The target is a type IV secretion protein Rhs from Pseudomonadota, or possibly one domain of it. Its binding site is mostly helical, with aromatic and aliphatic side chains lying among polar and charged ones.

Target sequence: MPESQASCTKDSEVDKNIREARNHYNPFWFYDQVRNKGPWDYKQQGAQYQDLGNFNYGATGAAFGFPDTILYRMAGWAQRQAGTSKPAWGHPLGSSPYGDDPDDQEQIRHGIEYARCRCPS

Starting binder, 64 residues: FVFNDDNDQSLLAMIIAGKEVHTSKLSVDELMEKIKKTLKKKYGGYDEELMEELKEFIKELRKQ

The predicted pose of the binder on its target:
Amino acid sequence: MPESQASCTKDSEVDKNIREARNHYNPFWFYDQVRNKGPWDYKQQGAQYQDLGNFNYGATGAAFGFPDTILYRMAGWAQRQAGTSKPAWGHPLGSSPYGDDPDDQEQIRHGIEYARCRCPS
Amino acid sequence: FVFNDDNDQSLLAMIIAGKEVHTSKLSVDELMEKIKKTLKKKYGGYDEELMEELKEFIKELRKQ
Repeated sequence: MPESQASCTKDSEVDKNIREARNHYNPFWFYDQVRNKGPWDYKQQGAQYQDLGNFNYGATGAAFGFPDTILYRMAGWAQRQAGTSKPAWGHPLGSSPYGDDPDDQEQIRHGIEYARCRCPS
Repeated sequence: FVFNDDNDQSLLAMIIAGKEVHTSKLSVDELMEKIKKTLKKKYGGYDEELMEELKEFIKELRKQ
């Protein structure tokens, strides 16, 4: 029966993070996980982990209770505040990709979908 | 988004705003005062330009 594997993989770090996010409600806690050099800043372990970081942000953000649009726009806002956004990427208050790198937004979307479809509460 | 962003104040402020923008019964001004108080406690102050941008962000998100 694939149901146990389809809901949340037992060994996935993201699945563990999703379960953890569901048991916290304090925005300070979420900030502490995703901030630069926090436990969920996976690109600190190597540039090859950038996609994992964005995927995890989407997945854990959804599990924590952020609406999808807020997750996308917060990422764009953060990119803009870092000074690394580009005019072609739009603005957090506008349309996709909200001032964020469109490739990162796609990973965020995949993470959100994973949490809602594969690892529901 | 950028994981090499070292602007802690901006990230924390926006996460608080994102969590509360649609769930809080506070007015925009009241929510901004809550955020400013939080940043003052954690960082000893806050960037006024950042607060103006965040206030506009909250106002626009509440229209959606």

The binder has an N-terminal loop and three helices. The loop lies against target Y57 and Q79, helix 1 runs across target P27, Y31 and W77, helix 2 touches target F28, and helix 3 covers target R73, W77 and L93.

All structures and effects described here are predictions from a structural model, plausible but untested by experiment. Each binder mutant is made from, and compared with, the best design so far, called the reference.

## E60V

The predicted effect of E60V is positive, and the mutant becomes the reference. Both side chains rest against target L93 from helix 3. A nonpolar group probably suits that leucine better than a carboxylate does.

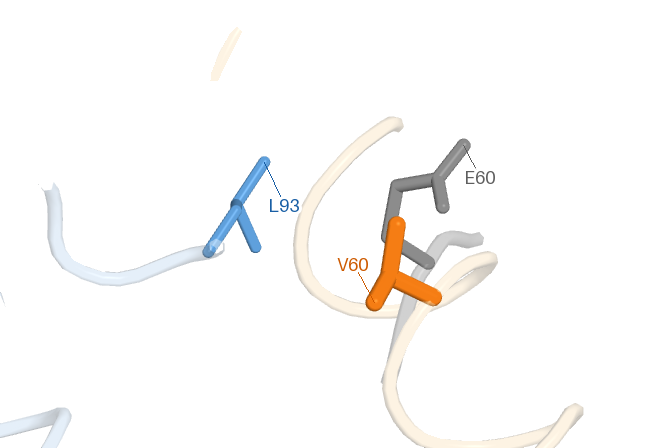
E60V beside target L93, with the old side chain gray, the new one orange and target residues blue. In every panel, a dashed line is a polar contact in that particular model; the discussion ignores those that don't recur across predictions.

## F1M/V2S/I16T/K19R

With F1M/V2S/I16T/K19R, the modelled interaction gets much weaker. Binder M1 keeps the backbone hydrogen bonds to target N54 and D104 but loses the ring's packing against target A75, A78, Q79 and I108. Binder S2 and T16 scarcely reach the target, while R19 bonds to the backbone of target Y25. Lost nonpolar contact is a likely cause, though no single mutation can be blamed.

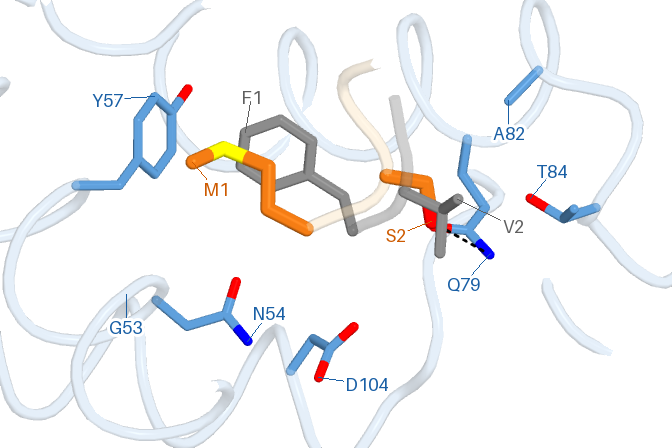
F1M and V2S near target N54, Y57, Q79, A82 and D104.

## D8M

D8M has a strongly negative predicted effect. The helix 1 aspartate touches and hydrogen-bonds to target Y31, whereas methionine lies against target R35. An acidic side chain may be the better match for this tyrosine and arginine.

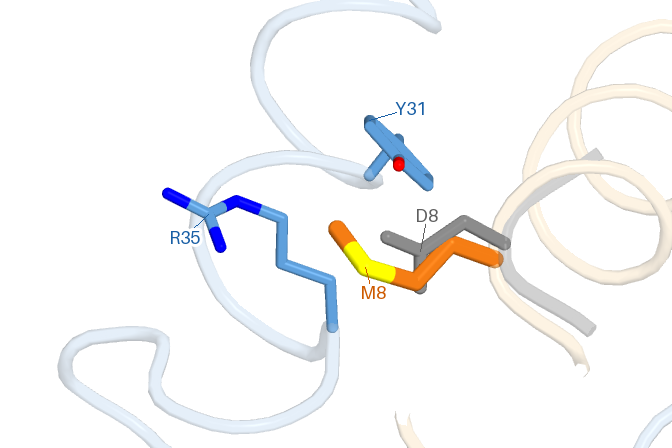
D8M with target Y31 and R35.

## S10A

The modelled interaction gets weaker with S10A. Alanine keeps this helix 1 position against target Q81 but lacks the hydroxyl that bonds to target W77. Losing that bond with nothing in its place may explain the cost.

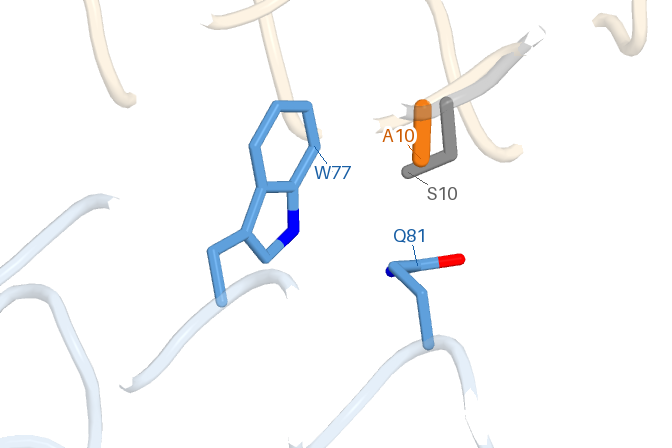
S10A with target W77 and Q81.

## F3L

F3L leaves the modelled interaction essentially unchanged and is not kept. In the binder's loop, leucine retains target R35 and N36 and exchanges target V34 for D41. Despite some contacts lost elsewhere, an aliphatic side chain seems an adequate substitute here.

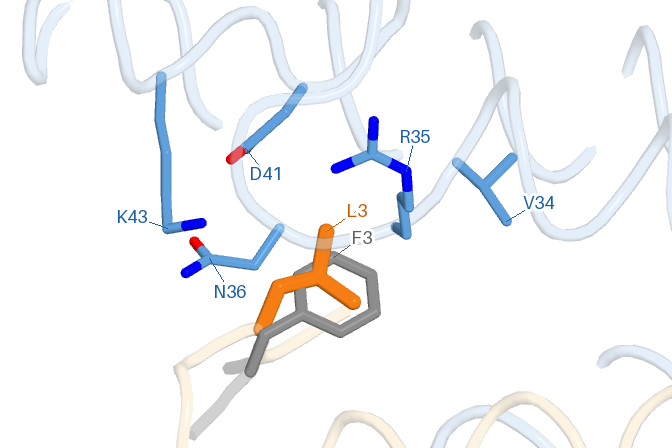
F3L among target V34, R35, N36 and D41.

## M14G/I15V/K41E

For M14G/I15V/K41E, the predicted effect is strongly negative. In helix 1, G14 gives up most of the contact with target M74 and W77, and V15 no longer reaches target F30. Binder position 41 has no lasting target contact in either form. Reduced packing and glycine's tendency to destabilize helices could both contribute.

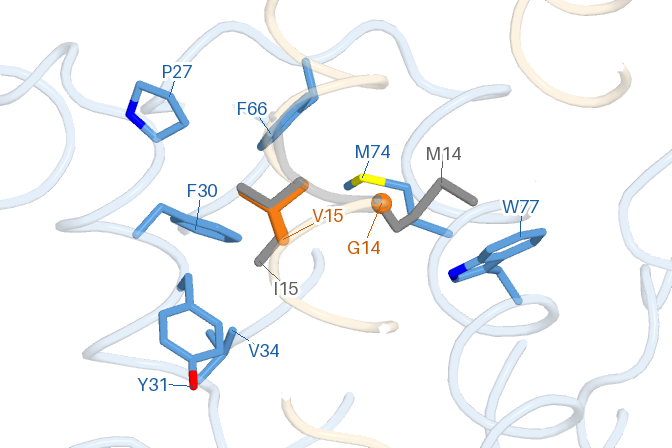
I15V and M14G with target P27, F30, Y31, M74 and W77.

## L11F

L11F makes the modelled interaction weaker. The ring keeps target Y31 and trades target R35 for V34 and A78. Elsewhere in helix 1, S10 loses its bond to target W77 and I16 leaves target P27, suggesting that the added bulk shifts the helix.

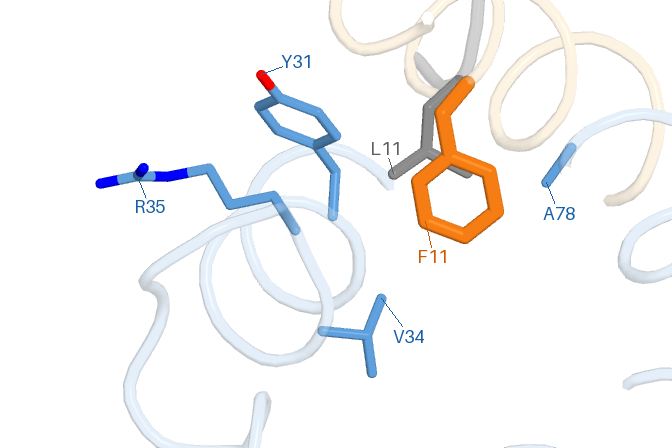
L11F with target Y31, V34, R35 and A78.

## H22V

H22V strengthens the modelled interaction and joins E60V in the reference. The helix 1 histidine only grazes target I70, whereas valine sits against target P67. A compact nonpolar group may let the helix settle, since binder K19 also gains a hydrogen bond to the backbone of target Y25.

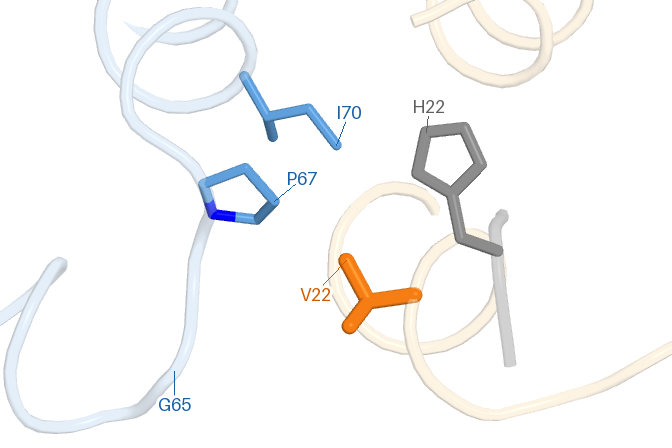
H22V near target G65, P67 and I70.

## N7I

The predicted effect of N7I is neutral, so the reference stands. The loop asparagine touches target Q81, and isoleucine adds target A78 and A82. The contacts do not explain why this extra packing brings no gain.

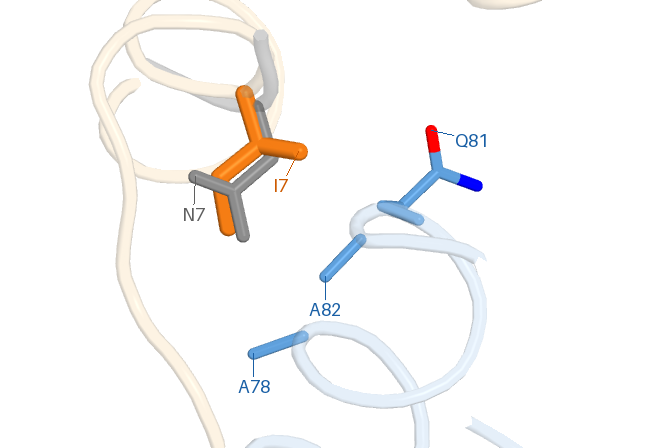
N7I with target A78, Q81 and A82.

## D8E/S10A/M14A

Together, D8E/S10A/M14A have a positive predicted effect, and all three are carried forward. Binder E8 stays acidic but loses the hydrogen bond to target Y31, and A14 keeps target W77 while losing target M74. Binder A10 now lies against target W77 and bonds to it through the backbone.

S10A was unfavorable alone, so context matters. Perhaps two small side chains let helix 1 approach the tryptophan more closely.

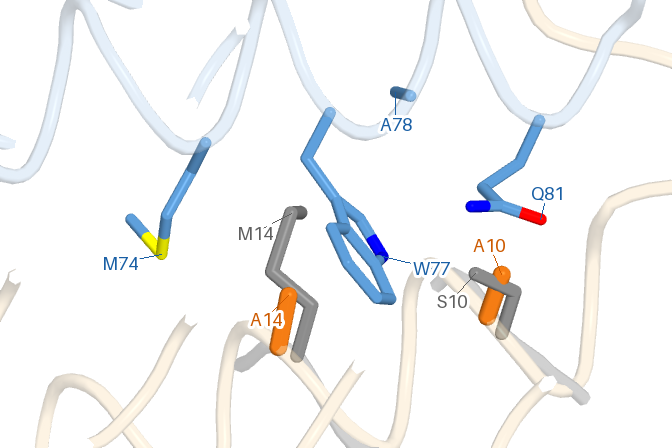
S10A and M14A with target M74, W77, A78 and Q81.

## L11N/G18A/L31I/L50I

The modelled interaction gets stronger with L11N/G18A/L31I/L50I, which becomes the reference. Binder position 11 moves from target Y31 and R35 to A78, and binder A18 sets a methyl group against target F66 and M74, where glycine made little contact. Binder I31 has no steady target partner, and I50 largely withdraws from target W77 and Q81.

The loop also rearranges, with binder F3 forming a backbone hydrogen bond to target N36. Either this or the new methyl group could help, but their contributions cannot be separated.

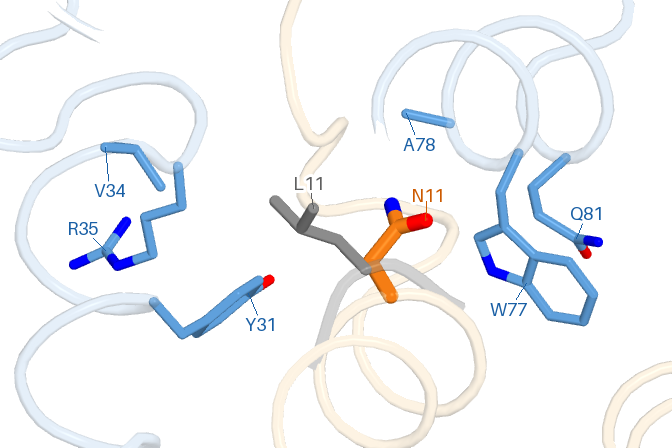
L11N with target Y31, R35, W77 and A78.

## A14L/I15A/V60E

A14L/I15A/V60E weakens the modelled interaction greatly. Binder L14 adds target M74, but A15 nearly abandons the patch of target P27, F30, Y31 and M74 that isoleucine covered. V60E reverses an earlier gain and loses target R73. Uncovering the hydrophobic patch is plausibly part of the cost.

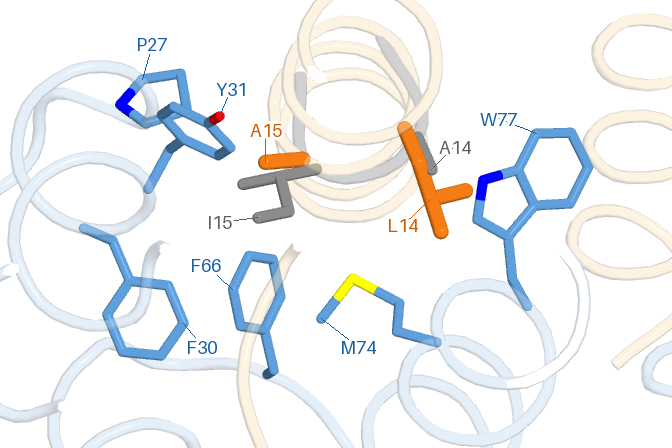
I15A and A14L with target P27, F30, Y31, M74 and W77.

## L54Y

The predicted effect of L54Y is strongly negative. Both residues contact target W77 from helix 3, but neighboring binder E53 loses its hydrogen bond to target Q81. The larger, more polar ring may fit poorly, although the contacts hardly account for so large a change.

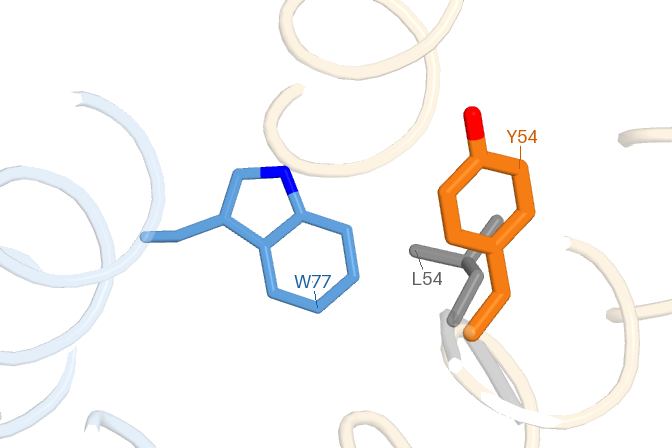
L54Y beside target W77.

## F1Q/E8W/L12Y/V60W

With F1Q/E8W/L12Y/V60W, the modelled interaction becomes far weaker. Binder Q1 touches only target D41, forfeiting all the packing and backbone bonds of phenylalanine. Binder W8 just brushes target Y31, while Y12 and W60 keep their predecessors' partners. The displaced N-terminus is the likeliest cause, though it is not tested alone.

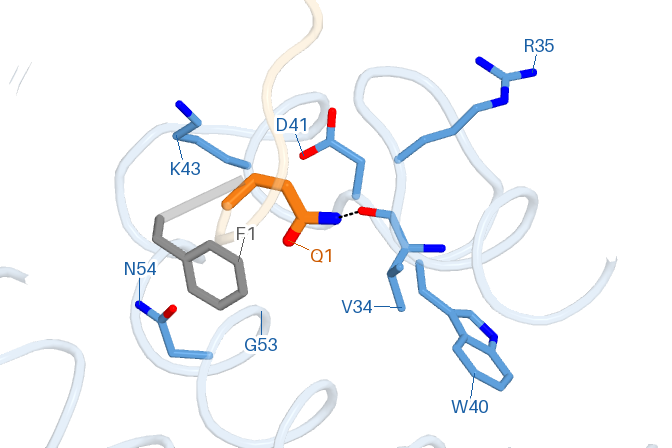
F1Q near target V34, R35, D41 and N54.

## F3W/T38N/F57Y

F3W/T38N/F57Y has a negative predicted effect. Binder W3 adds target Y31 and bonds to the backbone of target V34 instead of N36. Binder N38 still touches target F28. The tyrosine at binder position 57 bonds to the backbone of target M74 but loses packing against target M74 and P92. The new polar contacts may not repay what they displace.

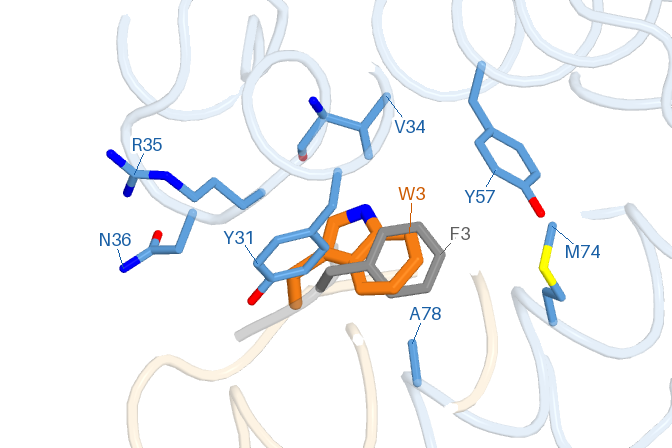
F3W with target Y31, V34, R35, N36 and Y57.

## A14K

A14K makes the modelled interaction much weaker. Lysine still touches target W77, but distant binder F1 loses target Q79 and I108 and its bond to target D104. A long, charged side chain in this hydrophobic spot may disturb how the whole binder sits.

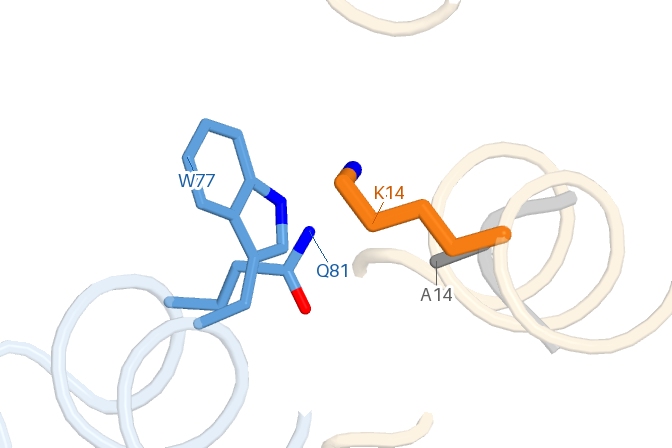
A14K with target W77 and Q81.

## V60A

V60A has no appreciable predicted effect, and valine stays. Alanine loses target R73 but retains target L93. The earlier gain from E60V may therefore owe more to removing glutamate than to valine's shape.

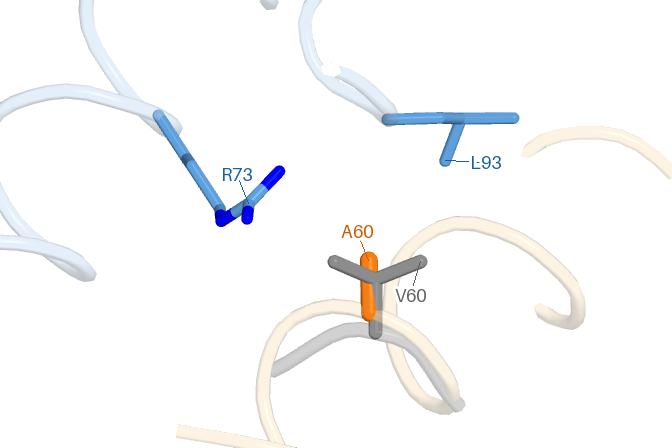
V60A with target R73 and L93.

## What the target favors

The best design carries D8E/S10A/L11N/M14A/G18A/H22V/L31I/L50I/E60V. Its modelled interaction is much stronger than that of the starting binder, and its interface is predicted with confidence.

Final sequence: FVFNDDNEQANLAAIIAAKEVVTSKLSVDEIMEKIKKTLKKKYGGYDEEIMEELKEFIKVLRKQ

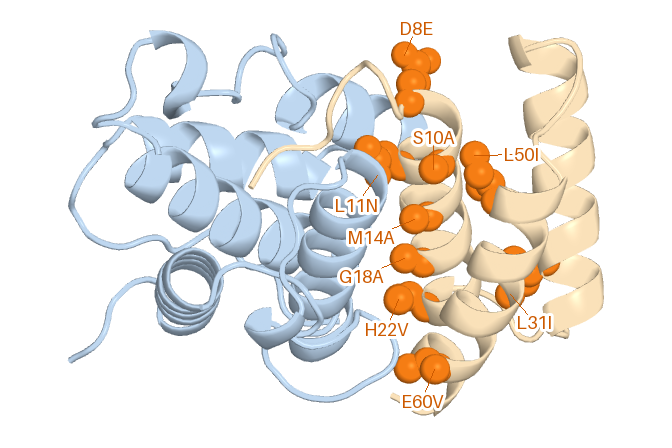
The final complex, with the target pale blue, the binder pale orange and side chains that differ from the start as orange spheres.

The predictions favor an N-terminal loop held by both packing and backbone hydrogen bonds. Binder F1 lies against target Y57, A75, A78 and I108, while binder position 3, beside target R35 and N36, takes phenylalanine or, in an earlier reference, leucine. In the helices, binder I15 covers target P27, F30 and Y31, and binder L54 and F57 meet target W77. The evidence for binder F1, I15 and F57 comes from contacts and combined mutations only.

Around these hydrophobic anchors, the favored side chains are mostly small. They include alanines at binder positions 10 and 14 together, alanine at 18 and asparagine at 11 as part of a combined change, valine at 22, and valine or alanine at 60. Position 8 appears to prefer an acid.

The predictions argue against trimming the anchors, placing lysine at binder position 14 or glutamate at 60, and introducing aromatic bulk at 11 or 54.